Student: The target is an ArsR family transcriptional regulator from Caenispirillum bisanense: MSMTGDPQTQVMADRLAALGHPTRITIVEHLAHCPEGLAVTALQEALGIPLSTLSHHLVKLVHCGIVSQHRNGRTLLCRVEAGVLADVSSRLSPAARPPDGEA

The starting binder is: SSAERARRALERAAHRLVEAADNGEDLSDAENDALEAAEDVVAHGVDEELREEVEVLFDNIIFMLESPRRRRRVEELRRRAFGEQ

Here is the predicted structure of the unmutated complex.
């Protein structure tokens, strides 16, 4: 496959584009601090933005796989996919690879 | 299948809402597309294996709709497809 047509490179480009917005970085930071996930309404309250605006950002993050959403009863939970974030980091900075999880 | 085509149309409608908002465009056309896609999902049914994915798409679309009338209509369609939430 050509370098520009490589599916793995296109996936990386989509993920970087999704992260290239201050609100989406803030969403990911909030979710990273809560591995069990946060309800969309809790995120909305924390960010203080309209629900429609939050949802637009979440759809972009879900589309590229950085965030996943799951129904828990009446609640729509959002989680960051930690493995996806680690993949982005190590692909771009292999020499500065983060240390092993503090187990 | 017709159900899979309806699901894909709903997914495309969610992305069109995102694109219109990103571009600062009026949402009316994208909202109508979302309503039509939601109607098609109800008409064709939802495969059990895709049920949660489609529920999430409905939720995100409902959150993104600015028109109270269209939001109420899509909420009603969601209740028909998935029951009370």
């Amino acid at each position: 496959m050509s370098m520009t047509g490589d599916p793995q490179t296109q996936v990386m480009a989509d993920r970087l584009a999704a992260l290239g917005h201050p609100t989406r970085i803030t969403i990911v930071e909030h979710l990273a601090h809560c591995p069990e996930g946060l309800a969309v309404t809790a995120l909305q309250e924390a960010l203080g933005i309209p629900l429609s605006t939050l949802s637009h950002h979440l759809v972009k993050l879900v589309h590229c796989g950085i965030v996943s959403q799951h129904r828990n009863g009446r609640t729509l939970l959002c989680r960051v996919e930690a493995g996806v974030l680690a993949d982005v980091s190590s692909r771009l900075s292999p020499a500065a690879r983060p240390p092993d999880g503090e187990a | 299948s017709s159900a899979e085509r309806a699901r894909r149309a709903l997914e495309r409608a969610a992305h069109r809402l995102v694109e219109a908002a990103d571009n600062g465009e009026d949402l009316s056309d994208a909202e109508n597309d979302a309503l039509e896609a939601a109607e098609d999902v109800v008409a064709h049914g939802v495969d059990e294996e895709l049920r949660e994915e489609v529920e999430v798409l409905f939720d995100n679309i409902i959150f993104m709709l600015e028109s109270p009338r269209r939001r109420r209509r899509v909420e009603e369609l969601r209740r028909r497809a998935f029951g009370e939430q």

Tutor: All structures and binding outcomes here are computed rather than measured.

Student: Is the E52R mutant predicted to be a stronger binder?

Tutor: No, weaker. On binder helix 3, E52 lies against the target's H70 and hydrogen-bonds to it and to the R71 backbone. Arginine reverses the charge, probably spoiling those bonds, and the mutant has no reliable pose.

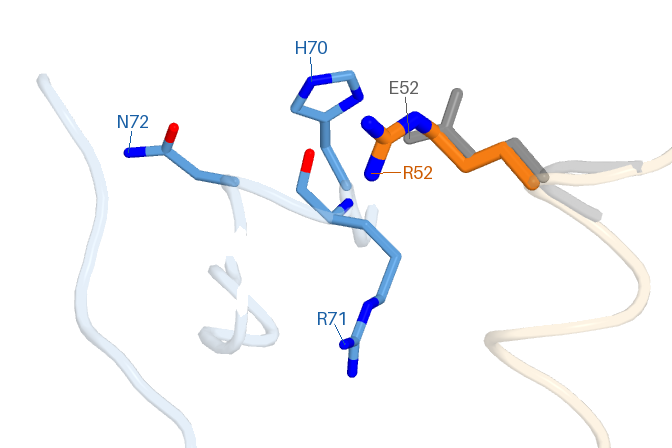
E52R overlaid on the parent's pose near target H70 and R71, with the old side chain gray, the new orange and target residues blue. Throughout, dashed lines are the polar contacts of just the one model drawn; some don't hold up in repeat predictions, and the text doesn't count them.

Student: Assuming H15Y were built, would it be expected to beat the parent sequence?

Tutor: Most likely, yes. On helix 1, H15 touches and hydrogen-bonds to the target's H63. Tyrosine loses the bond but keeps the packing, which its larger ring may do better. H15Y joins the parent sequence.

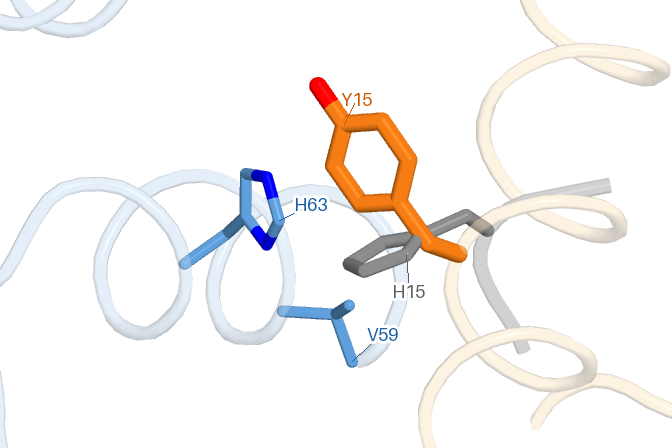
H15Y beside target V59 and H63.

Student: Is the modelled interaction likely to be reinforced by D59N?

Tutor: No, likely undermined. D59 on helix 3 forms a salt bridge with the target's R71. Asparagine, similar in size but neutral, rests against target L76 instead, so the charge seems to matter.

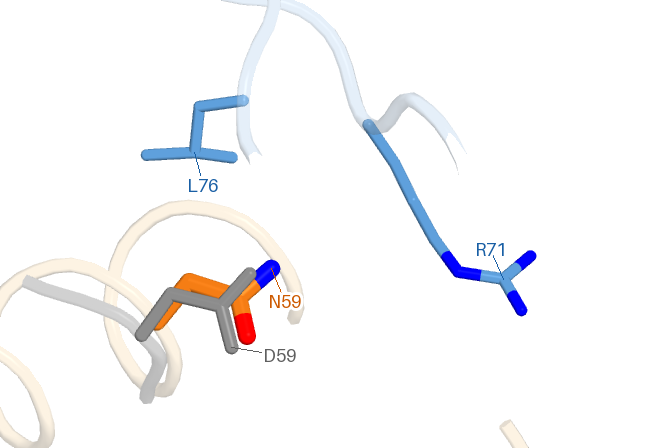
D59N with target R71 and L76.

Student: Is E52L+V56Y a stronger binder in the predictions?

Tutor: No, far weaker, with no dependable pose. Leucine cannot make E52's hydrogen bonds, and tyrosine may crowd the spot where the binder's V56 meets target Q69 and L76. Their effects cannot be separated.

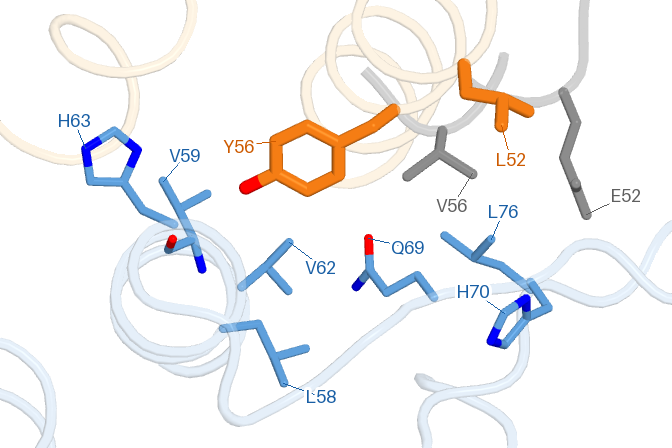
E52L+V56Y near target Q69, H70 and L76.

Student: Would Y15R be expected to outdo the parent sequence?

Tutor: Probably not; it would fall short. Y15 sits against the target's H63, which arginine only grazes. A flexible, charged chain seems a poor substitute for the ring.

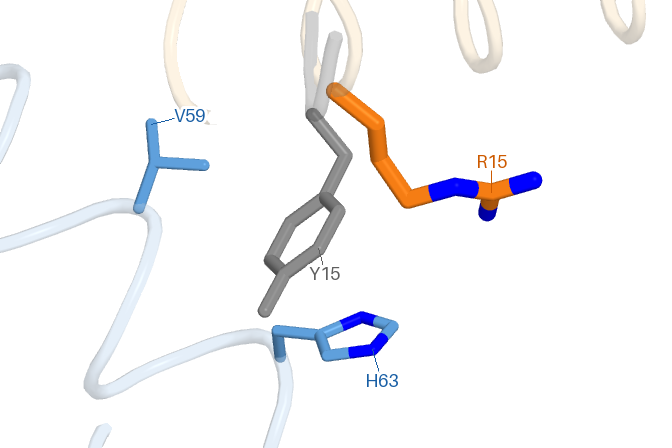
Y15R near target V59 and H63.

Student: Is E55F predicted to reinforce the interaction?

Tutor: No, it likely leaves it as is. E55 on helix 3 both touches the target's R71 and forms a salt bridge with it. Phenylalanine keeps only the packing, so this bridge appears dispensable.

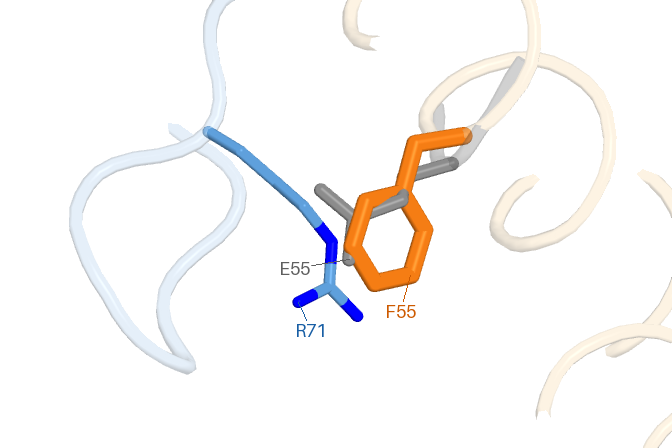
E55F beside target R71.

Student: Does E52M give stronger predicted binding?

Tutor: No, weaker. Methionine still touches the target's H70 but loses the hydrogen bonds to it and the R71 backbone. Packing alone is apparently not enough.

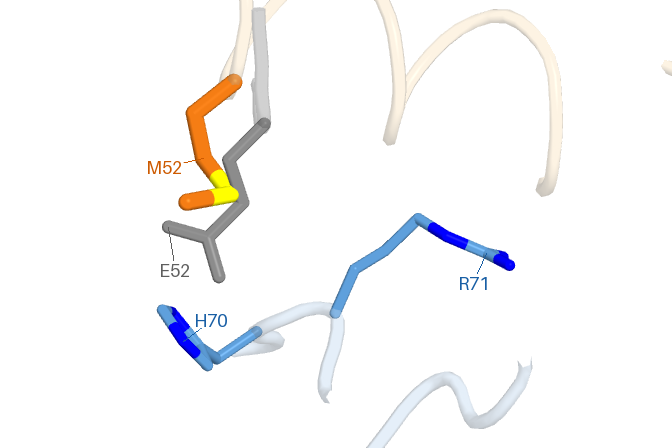
E52M with target H70 and R71.

Student: If E52F+Q85M were built, should we expect it to beat the parent sequence?

Tutor: Probably not; it would fall behind. Phenylalanine trades E52's hydrogen bonds for no lasting target contact. The binder's last residue only brushes target R71 and R74, whether glutamine or methionine. That suggests E52F is responsible, though it is not isolated.

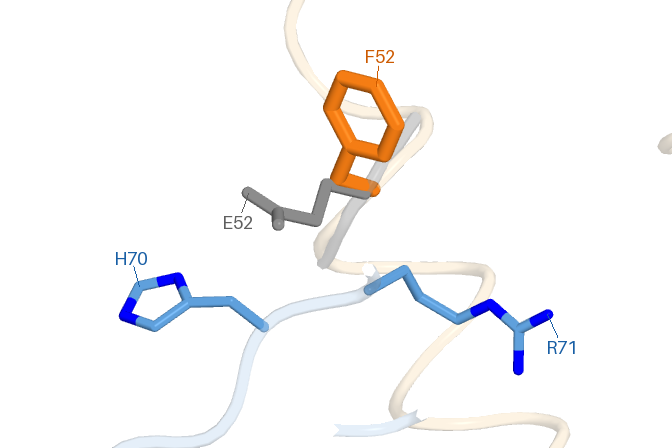
E52F near target H70 and R71.

Student: Is the computed interaction reinforced by R78H?

Tutor: No, likely unchanged. R78 on helix 4 puts a positive charge near the target's R71, while histidine hardly reaches that residue. Any repulsion relieved is presumably minor.

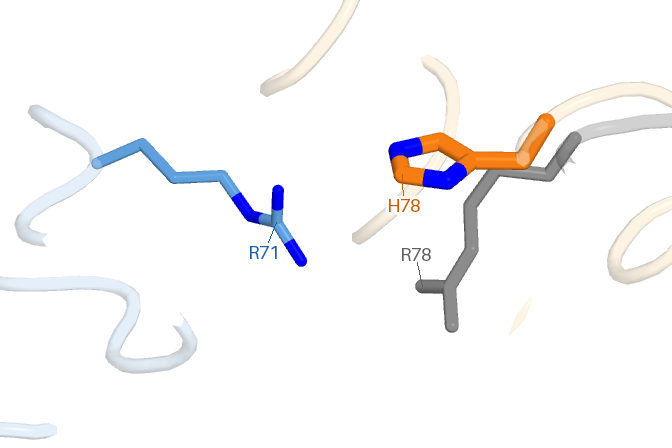
R78H near target R71.

Student: Is Y15N predicted to bind more strongly?

Tutor: No, far more weakly, and its placement is uncertain. Small, polar asparagine probably cannot cover the target's H63 as tyrosine does.

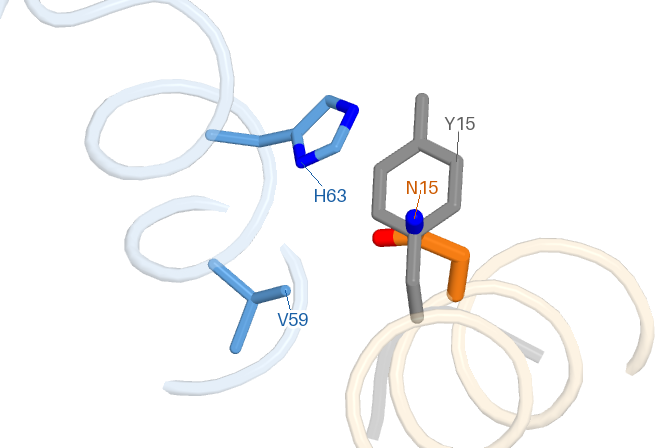
Y15N near target V59 and H63.

Student: Would V18A be expected to beat the parent sequence?

Tutor: Most likely, yes, by a wide margin. V18 on helix 1 contacts target H56, V59 and K60, and alanine keeps the first two. Meanwhile the binder's Y15 gains contact with target K60, and its D22 gains a salt bridge with target R24. The smaller side chain may let the helix settle more snugly. V18A is carried forward.

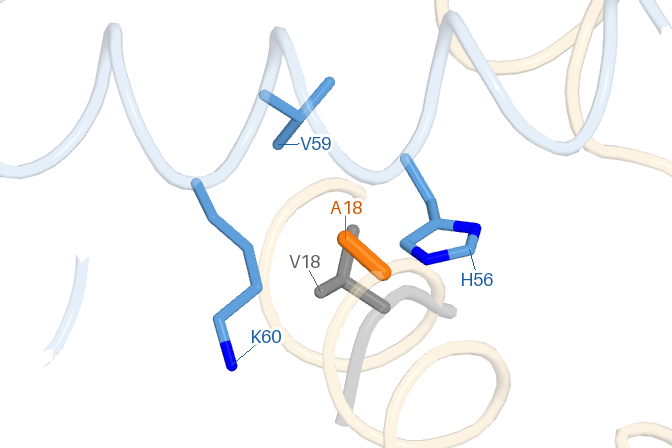
V18A facing target H56, V59 and K60.

Student: Is D22Y likely to strengthen the modelled interaction?

Tutor: No, it likely undermines it badly. D22 on helix 1 forms salt bridges with target R24 and K60 and touches H56. Tyrosine lies against target H21 and K60 but loses both bridges, which suggests this positive patch needs an acid.

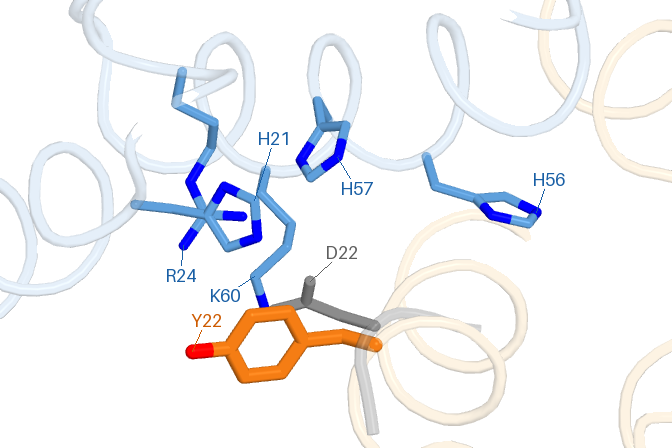
D22Y among target H21, R24, H56 and K60.

Student: Is D22W+R78Q a stronger binder, as computed?

Tutor: No, far weaker. Tryptophan contacts target H21, R24 and K60 without replacing the salt bridges, and glutamine scarcely meets target R71. The resemblance to D22Y points to position 22, though R78Q may contribute.

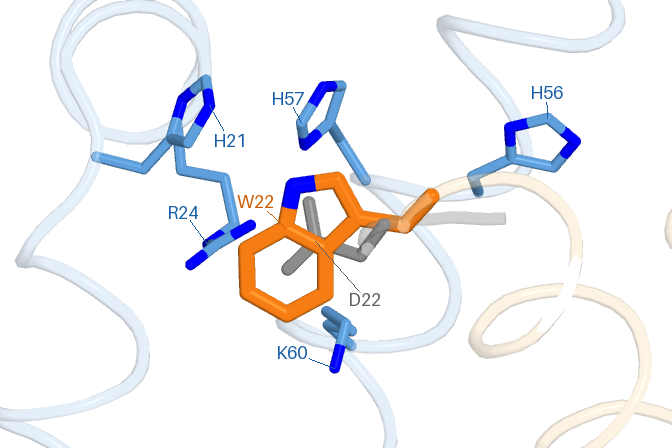
D22W among target H21, R24, H56 and K60.

Student: Assuming A21K were built, would we expect it to outperform the parent sequence?

Tutor: Probably not; they'd be even. A21 on helix 1 touches the target's H56. Lysine keeps that contact and reaches target S52 too, so there seems to be room here but little to gain.

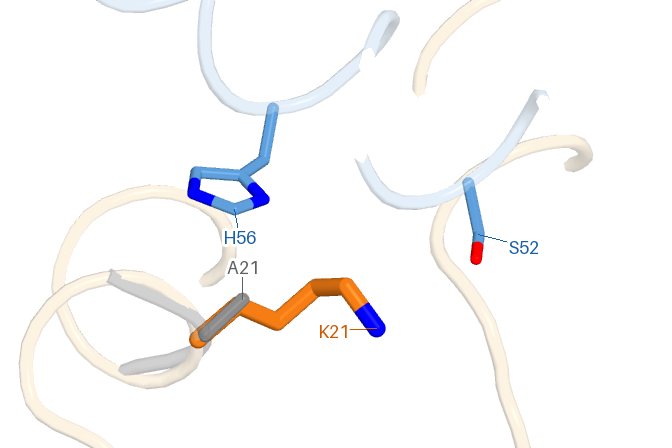
A21K beside target S52 and H56.

Student: Do the predictions have E52Y reinforcing the interaction?

Tutor: No, likely weakening it. Glutamate packs against and hydrogen-bonds to target H70 and R71, whereas tyrosine merely skims H70. Its hydroxyl apparently cannot stand in for the carboxylate.

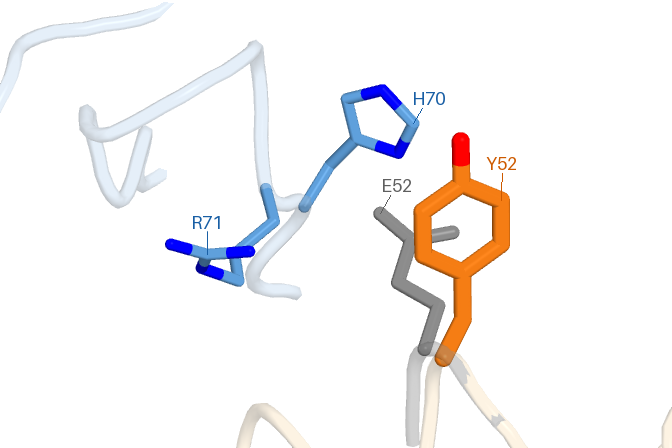
E52Y near target H70 and R71.

Student: Is A14E+F63M predicted to be a stronger binder?

Tutor: Yes, stronger. On helix 1, A14 hardly reaches the target's V59, while the longer glutamate rests against it. On helix 3, methionine keeps F63's contacts with target L51 and S55, perhaps fitting more flexibly. Either could explain the gain, and both enter the parent sequence.

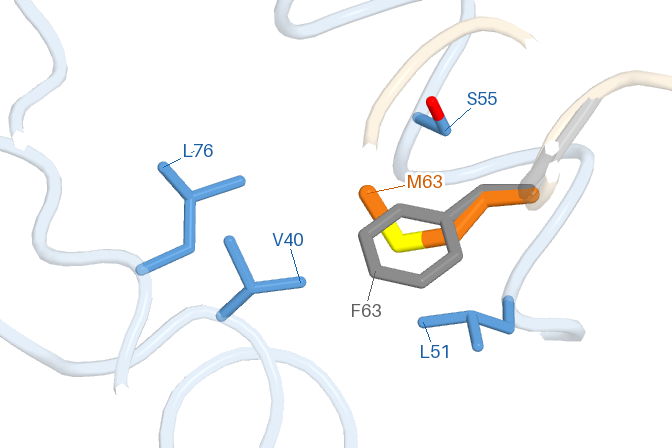
F63M with target V40, L51, S55 and L76.

Student: Would E14H be expected to beat the parent sequence?

Tutor: Probably not; it would fall far short, with no trustworthy pose. Histidine exchanges the flexible acid lying on the target's V59 for a ring that may fit poorly, but that one contact hardly explains so large a drop.

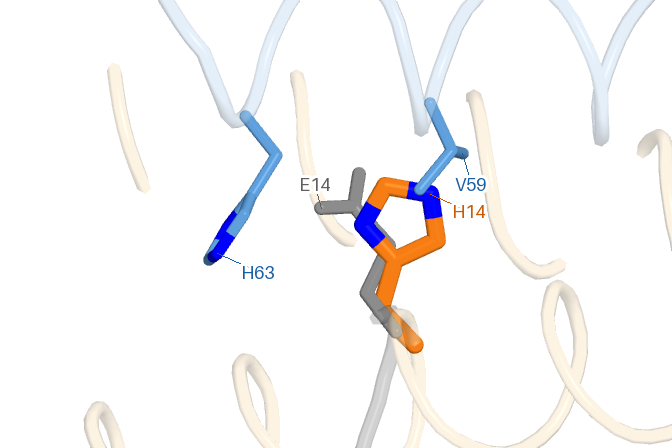
E14H near target V59 and H63.

Student: Is the modelled interaction reinforced by E19D+E55Q?

Tutor: No, likely left as is. On helix 1, E19 only grazes the target's K60, while aspartate forms a salt bridge with it, and the binder's Y15 gains a hydrogen bond there too. Q55 still touches target R71 but loses its salt bridge. The changes may cancel, or each may matter little.

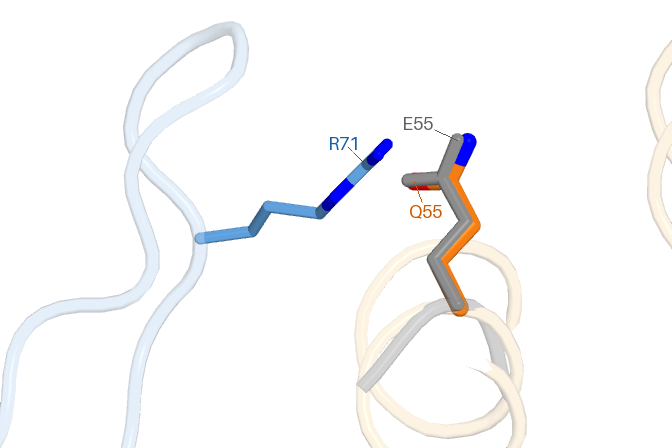
E55Q beside target R71.

Student: Which design is best overall?

Tutor: The one carrying A14E+H15Y+V18A+F63M, predicted to bind far better than the start, with a confidently modelled interface: SSAERARRALERAEYRLAEAADNGEDLSDAENDALEAAEDVVAHGVDEELREEVEVLFDNIIMMLESPRRRRRVEELRRRAFGEQ

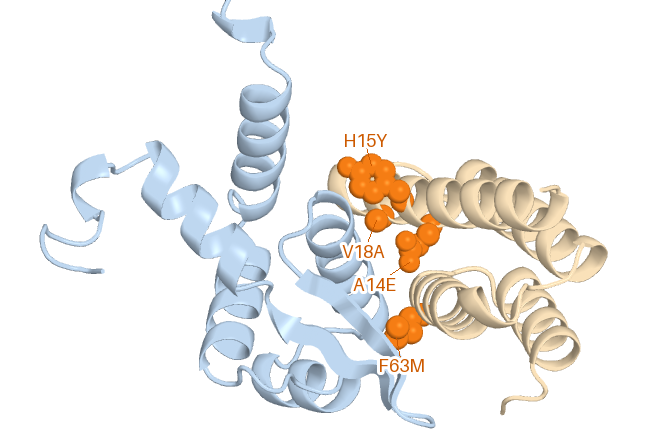
The final complex, target pale blue and binder pale orange, with side chains that differ from the start as orange spheres.

Student: What does this target want from a binder?

Tutor: On binder helix 1, the predictions favor tyrosine at 15 against target H63 and K60, a small alanine at 18 against H56 and V59, and aspartate at 22 between R24 and K60. On helix 3, they favor glutamate at 52 for target H70 and the R71 backbone, and aspartate at 59 for the R71 side chain. E14 and M63 are favored as a pair. The binder's V56, N60 and M64 also line the interface, though none is varied alone.

Binder positions 21, 55 and 78 tolerate the replacements tried. The predictions argue against giving up the acids at 22, 52 and 59, against arginine or asparagine at 15, and against histidine at 14.